# Editing an antibody Fv against an Aquificota toxin

This site on a toxin from Aquificota mixes exposed leucines and isoleucines with acidic side chains and a lysine-rich tail. An antibody must cover the nonpolar surface while leaving the nearby charges either solvated or paired with polar partners. All structures and binding outcomes described here are computed, and none is measured.

Target sequence: MVFTWDTDKNQKLKNSEDRNFKGFEDVILAILEDRLLDILENKNYPNQVILVVEIEDYIYAVPTILSIEEYEEGKTIFAEFKTLYPSRKLSKMYKGGKKNE

Starting Fv: VH: EVQLVESGGGLVKPGGSLKLSCAASGFTFSKKWMSWVRQSPEKRLEWVAEVKYDGSVKYYPDTLTGRFTISRDNAKNTLYLEMTSLRSEDTAMYYCASLSLISSYWGQGTLVTVSA VL: DIVMTQSPSSLAVSVGEKVTMSCRSSQSDGNELIAFLLLAWFQQKPGQSPKMLIYWGSTRASGVPDRFTGSGSGTDFTLTISSVQAEDLAVYYCKQSGSYITFGGGTKLEIK

Predicted structure:
């Protein structure tokens, strides 16, 4: 999987108090530290998913465009992070852990 | 170096109980979800329990709900599996594991044999 | 619950041959790309614990040779070994993550 993002957007996020000054590097670190809790459909944008990550005790939603390049022997997935925001709704769902069935 | 060392396996009669332990080292145990996975004599792998890194959330497959209890003690870097009402089909090698989307750590396993 | 069905259950090949094995998820309703991202492949050599080979459907874990390739479409997933080596003697499992963790029944690879 290859990760990309808009550099100007990332700089704005890192300077935003509404985003707790988090940027897309923090998302990558969270994924590497096993803090990617779920991947959800984005019903408003069928080519996007929402990554659910935990960063420093907050739950963030990360709308992400996914694309696939298919080769004869396999696939490569490209993930473009669009934005990130802390989510009270997701915090209620995932602060108690994975969803029960 | 990551190490997971299981203990507490053995021979037990049907209807019996057993508590497995797993000592963890070489990583920050209190930051990792932990799991128990068992392997039958036929080599089938079956996830049996998972616990959140702070111990607050536990998951089990529907077929095992009510008989097995996972727990952890982060002060001792130890994972537990309490098994009750054991049956012959619970005979397996029980692995302590940390399973993520991008990595896995596994112990060597401890053998549980349920036989009359 | 999700059932992961692997095939074949066993096969034997010579060193240098190409091997293809498959894994199918019983879950048919949902985002196929998410199902692929939650898929991993494991290798268990004789006398050893399982080891992750492939995660996110197609990404090789650290130290895994490039002869191992993961792929998939819909709920059908494939592990390919482009040129089998003697050390590839193992049982191979697929695993799908999510609310529950589910393993396939395994494919035993033997070397002639």
């Amino acid at each position: 999987m290859v990760f990309t993002w808009d550099t100007d957007k990332n700089q704005k996020l890192k300077n935003s108090e509404d985003r707790n000054f988090k940027g897309f590097e923090d998302v990558i670190l969270a994924i590497l530290e096993d803090r990617l809790l779920d991947i959800l459909e984005n019903k408003n944008y069928p080519n996007q998913v929402i990554l659910v990550v935990e960063i420093e005790d907050y739950i963030y939603a990360v709308p992400t465009i996914l694309s696939i390049e298919e080769y004869e022997e396999g696939k490569t997935i490209f993930a473009e992070f669009k934005t990130l925001y802390p989510s009270r709704k997701l915090s209620k769902m995932y602060k108690g852990g994975k969803k029960n069935e | 170096e990551v190490q997971l060392v299981e203990s507490g396996g053995g021979l037990v009669k049907p209807g019996g109980s057993l508590k497995l332990s797993c000592a963890a080292s070489g990583f920050t145990f209190s930051k990792k979800w932990m799991s128990w996975v068992r392997q039958s004599p036929e080599k089938r792998l079956e996830w049996v329990a998972e616990v959140k890194y702070d111990g607050s959330v536990k998951y089990y497959p529907d077929t095992l709900t009510g008989r097995f209890t996972i727990s952890r003690d982060n002060a001792k870097n130890t994972l537990y599996l309490e098994m009750t009402s054991l049956r012959s089909e619970d005979t397996a090698m029980y692995y302590c594991a940390s399973l993520s989307l991008i990595s896995s750590y596994w112990g060597q396993g401890t053998l549980v044999t349920v036989s009359a | 619950d999700i059932v992961m069905t692997q095939s074949p259950s066993s096969l034997a090949v010579s060193v240098g041959e190409k091997v293809t094995m498959s894994c199918r998820s019983s879950q048919s309703d949902g985002n196929e790309l998410i199902a692929f991202l939650l898929l991993a492949w494991f290798q268990q050599k004789p006398g050893q614990s399982p080891k992750m080979l492939i995660y996110w459907g197609s990404t090789r874990a650290s130290g895994v040779p490039d002869r191992f390739t993961g792929s998939g479409s819909g709920t059908d997933f494939t592990l390919t070994i482009s040129s089998v080596q003697a050390e590839d003697l193992a049982v191979y499992y697929c695993k799908q993550s999510g609310s529950y963790i589910t393993f396939g029944g395994g494919t035993k690879l033997e070397i002639k």

Numbering is sequential along each chain. Antibody residues are marked heavy or light, and all others belong to the target.

In the starting complex, light L33, I34, L37 and L38 of CDR-L1 cover a nonpolar patch that includes target I39, V49, L66 and I77. Heavy Y53 hydrogen-bonds to target E54, and heavy Y59 meets the tail. Each design is built on and compared with the reference, the best design so far, which is initially the starting Fv.

## 1. Heavy V57G

The sequence containing heavy V57G is predicted to bind about as tightly as the reference. Valine only grazes target G96 and G97, and glycine stays similarly peripheral, while heavy Y59 gains contact with target Y94. The valine side chain appears to contribute little. The edit is not kept.

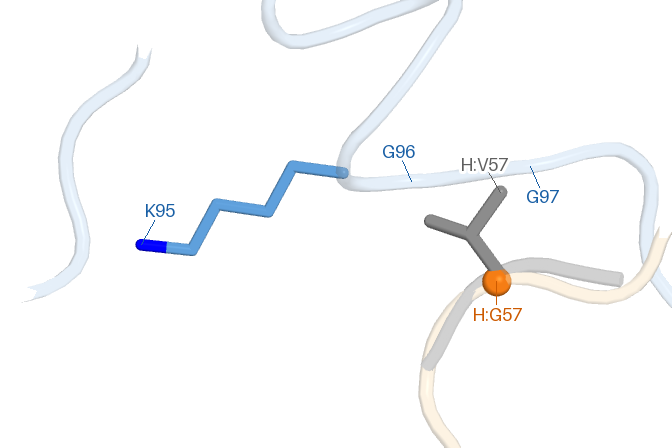
Heavy V57G near target K95, G96 and G97, with the old binder overlaid on the new pose (old side chain gray, new orange, target residues blue). Dashes in these pictures mark polar contacts in a single prediction; the description keeps to bonds found in a majority of the models.

## 2. Heavy L99R and light T59V

When heavy L99R and light T59V are introduced, predicted binding declines. Neither original residue has a steady target contact, and the variant cannot be placed reliably, so contacts do not explain the loss. Both edits are dropped.

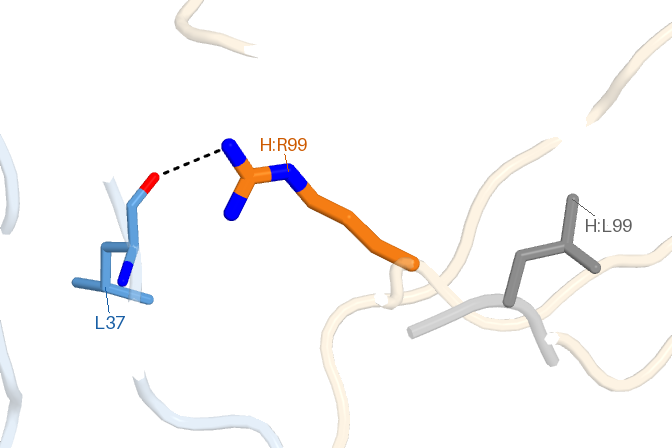
Heavy L99R with target L37.

## 3. Heavy I102R

With heavy I102R, modelled binding holds steady. Isoleucine brushes target I31 and L32, whereas arginine hydrogen-bonds to the L32 backbone. Light Y100 gains contact with target K98, but light F36 and G72 lose target K75. These changes may offset one another, and the reference stands.

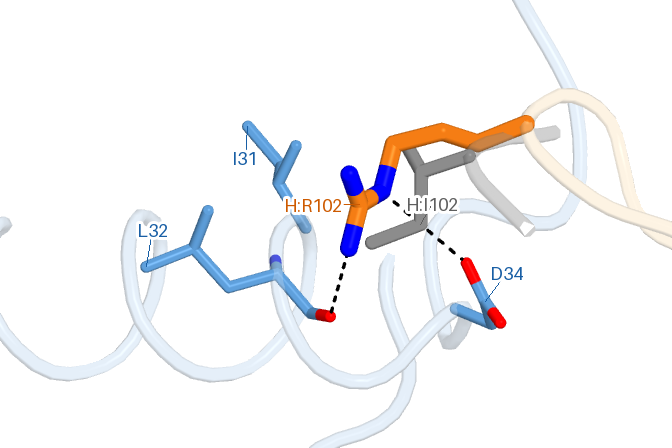
Heavy I102R with target I31, L32 and D34.

## 4. Heavy K32R/L99I/S100D

Heavy K32R/L99I/S100D shows a large loss in predicted affinity. In the reference, heavy K32 and S100 lie at the edge of target D34, and heavy L99 has no steady contact. The variant has no reliable pose. Repulsion between the new aspartate and target D34 is plausible, but no edit is isolated. None is kept.

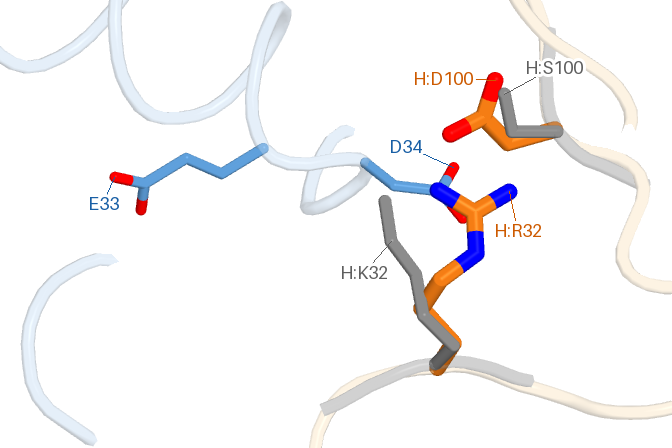
Heavy S100D and K32R near target E33 and D34, with the variant overlaid on the earlier pose.

## 5. Heavy W33Y

Introducing heavy W33Y gives no real shift in computed binding. Tryptophan has no persistent partner, while the smaller tyrosine rests against target L37. That contact apparently adds little, and tryptophan stays.

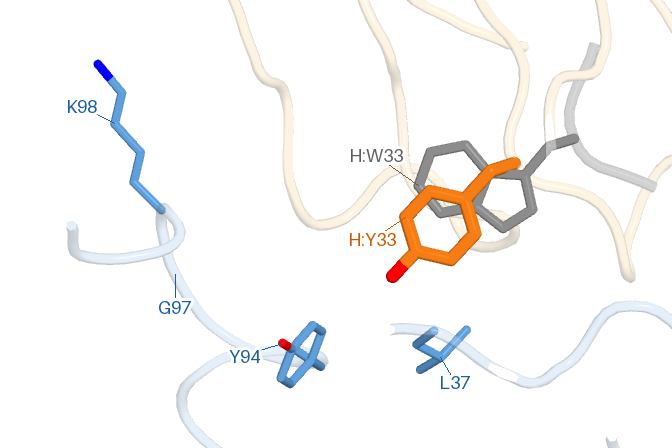
Heavy W33Y with target L37, Y94, G97 and K98.

## 6. Heavy W33R/V57G and light F36L

Against the reference, heavy W33R/V57G with light F36L is predicted to leave binding essentially unchanged. Heavy R33 gains a salt bridge to target D34, and heavy G57 remains marginal. Light L36 gives up the phenylalanine's contact with target K75, and the light G72 hydrogen bond to that lysine also disappears. These losses, or the cost of desolvating the charges, may cancel the salt bridge. The reference is retained.

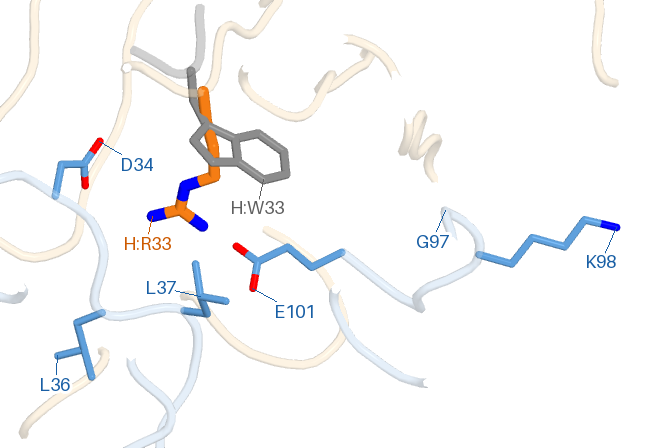
Heavy W33R with target residues including D34, L36 and L37.

## 7. Heavy Y59W

The sequence containing heavy Y59W binds with much the same predicted tightness. Tryptophan keeps the tyrosine's contact with target K98 but loses its packing and backbone hydrogen bond at K99, suggesting that this grip on the tail is dispensable. The edit is set aside.

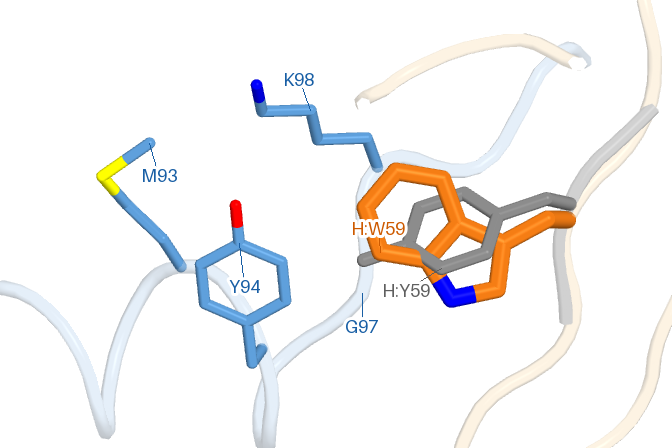
Heavy Y59W near target M93, Y94, G97 and K98, with the old binder overlaid on the new pose.

## 8. Heavy V57T and light F36L/W56F

When heavy V57T and light F36L/W56F are introduced, predicted binding holds steady. Heavy T57 settles against target G97, which valine only grazes. Light L36 loses target K75, and light F56 keeps target M1 but loses I31. The smaller nonpolar side chains seem tolerated in this combination, and the reference does not change.

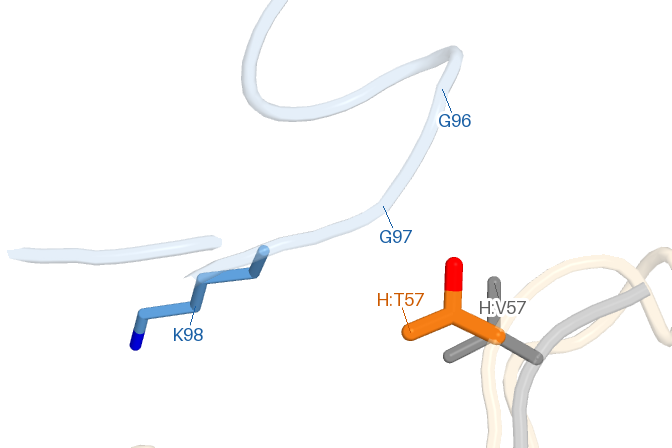
Heavy V57T with target G96, G97 and K98.

## 9. Light I34F

With light I34F, modelled binding drops sharply. Isoleucine nestles among target I39, L40, E41 and V49, and the variant has no dependable pose. Because phenylalanine is also hydrophobic, the likely problem is shape: a larger, rigid ring may not fit where the branched side chain does. Isoleucine stays.

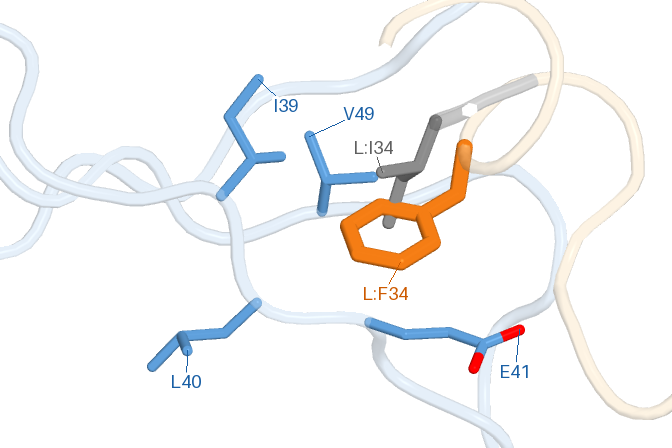
Light I34F with target I39, L40, E41 and V49.

## 10. Heavy V57D/S100Y and light S58T

Heavy V57D/S100Y with light S58T shows a loss in predicted affinity. The original residues make only glancing contacts: heavy V57 with target G96 and G97, heavy S100 with D34, and light S58 with K75. Crowding by the tyrosine is possible, but with combined edits and no reliable pose the cause is unresolved. The edits are discarded.

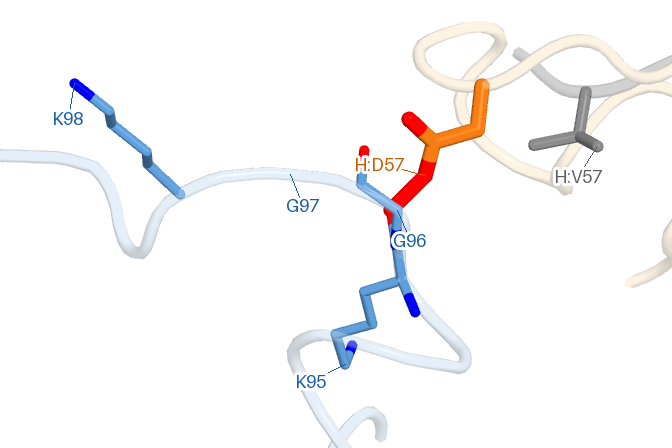
Heavy V57D with target K95, G96, G97 and K98.

## 11. Heavy Y59N/S100G and light G98P

Introducing heavy Y59N/S100G with light G98P gives an improvement in computed binding. Heavy N59 releases target K98 and K99, while light P98 packs against target L37 and D38, where glycine has no steady contact.

Heavy G100, like serine, only skims target D34, but the backbone of heavy L101, I102 and S103 now hydrogen-bonds to that aspartate. Consecutive backbone NH groups suit a carboxylate, and glycine may let CDR-H3 turn them toward it, although no edit is tested alone. This design becomes the reference.

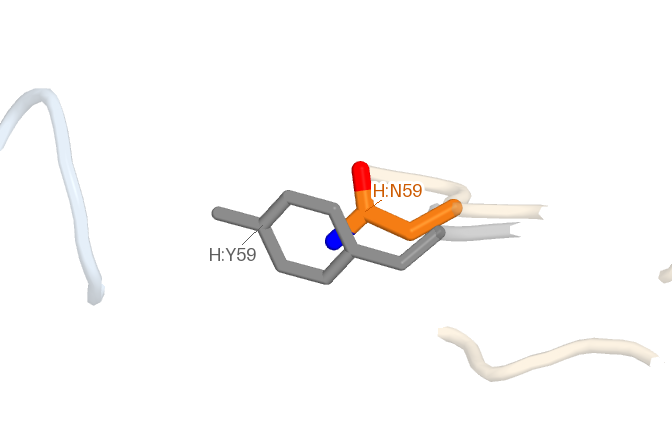
Heavy Y59N, with the old binder overlaid on the new pose and no target residue near enough to draw.

## 12. Heavy K52T

Against the reference, heavy K52T is predicted to make a better binder. Lysine lies against target K95 and hydrogen-bonds to its backbone, whereas threonine only brushes Y94 and K95. The reduced contact does not explain the gain, though removing a positive charge beside the lysine-rich tail may relieve repulsion. The edit is carried forward.

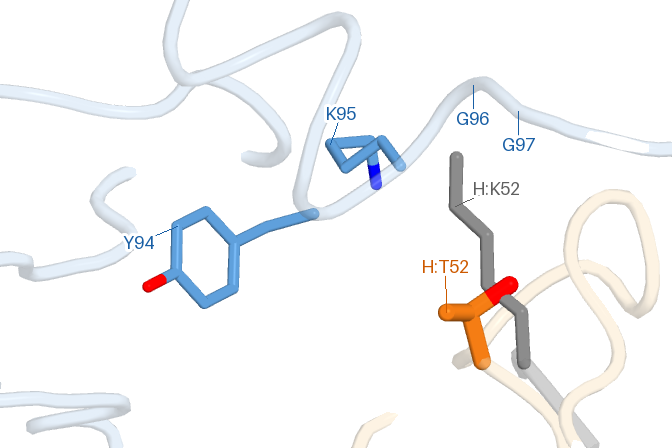
Heavy K52T with target Y94, K95, G96 and G97.

## 13. Light S99R

The sequence containing light S99R is expected to bind with about the same tightness. Serine scarcely reaches target D38 and Y94, while arginine forms a salt bridge with D38 and both hydrogen-bonds to and packs against Y94. Desolvating and ordering the long side chain may consume the benefit. Serine stays.

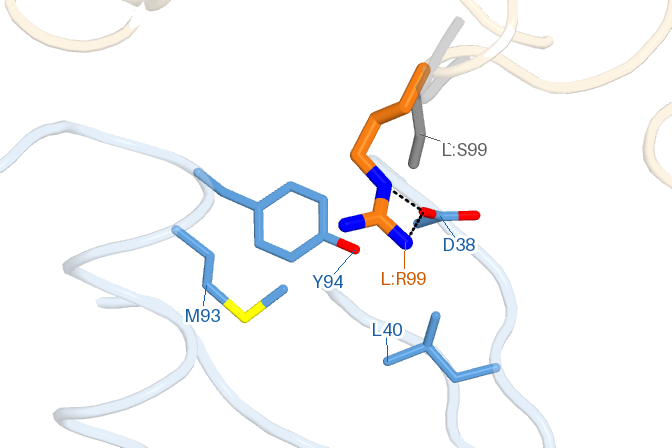
Light S99R with target D38, L40, M93 and Y94.

## 14. Heavy K31Q/G100Y and light F36Q

When heavy K31Q/G100Y and light F36Q are introduced, predicted binding declines. Heavy Q31 gains a faint contact with target R35, and heavy Y100 presses against target D34 and L37. Light Q36 loses the phenylalanine's packing against target I68 and K75. Packing also lapses between heavy V57 and target G96, and between light N31 and target E41. Lost nonpolar contact or added bulk in CDR-H3 could be responsible. None of the edits is kept.

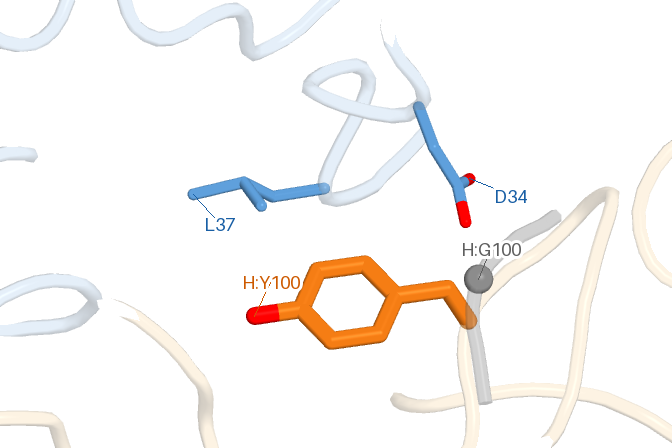
Heavy G100Y with target D34 and L37.

## 15. Heavy N59Y and light S58F

With heavy N59Y and light S58F, modelled binding rises. The restored heavy Y59 hydrogen-bonds to the backbone of target M93, where asparagine has no steady partner. Light S58 only grazes target K75, whereas phenylalanine lies across I68, K75, T76 and I77. The ring plausibly buries more of the nonpolar patch, but the two contributions are not separated. Both edits are kept.

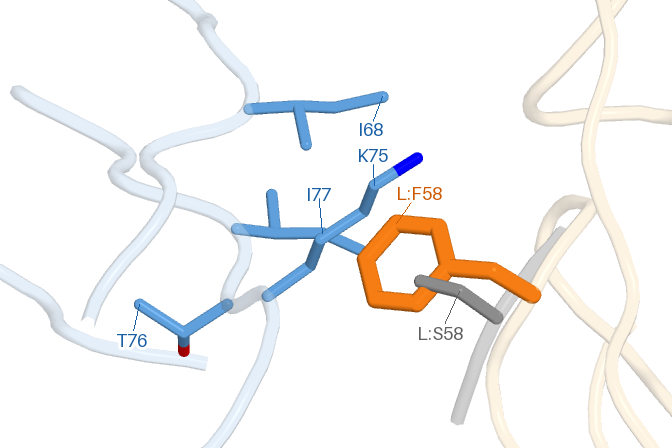
Light S58F with target I68, K75, T76 and I77.

## The final design

Design 15 is the best overall and is predicted to bind far better than the starting Fv, from which it differs by heavy K52T/S100G and light S58F/G98P. In this complex, heavy T52 packs against target Y94 and K95 and hydrogen-bonds to the K95 backbone.

Final Fv: VH: EVQLVESGGGLVKPGGSLKLSCAASGFTFSKKWMSWVRQSPEKRLEWVAEVTYDGSVKYYPDTLTGRFTISRDNAKNTLYLEMTSLRSEDTAMYYCASLGLISSYWGQGTLVTVSA VL: DIVMTQSPSSLAVSVGEKVTMSCRSSQSDGNELIAFLLLAWFQQKPGQSPKMLIYWGFTRASGVPDRFTGSGSGTDFTLTISSVQAEDLAVYYCKQSPSYITFGGGTKLEIK

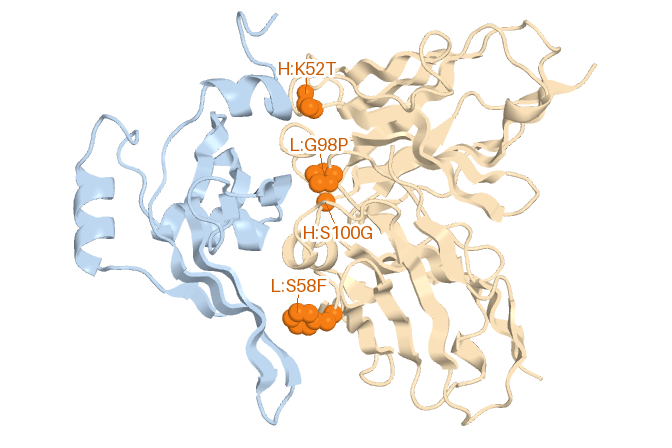
The whole final complex, with the target pale blue, the binder pale orange and side chains that differ from the start as orange spheres.

## What the target wants from a binder

The predictions favor closely fitted nonpolar cover over the target's strands. Light L33, I34, L37 and L38 supply branched aliphatic side chains, and the rings of light W56 and F58 extend the cover around target I77.

At target D34, they favor hydrogen bonds from the backbone of heavy 101 to 103, seen with glycine at heavy 100 and proline at light 98. Near target K95, they prefer a small, neutral threonine to lysine at heavy 52.

The changes to avoid are phenylalanine at light 34 and, less certainly, aspartate or tyrosine at heavy 100, which appear only alongside other edits. Arginines that add a salt bridge or hydrogen bond at heavy 33, heavy 102 or light 99 bring no predicted gain in these designs.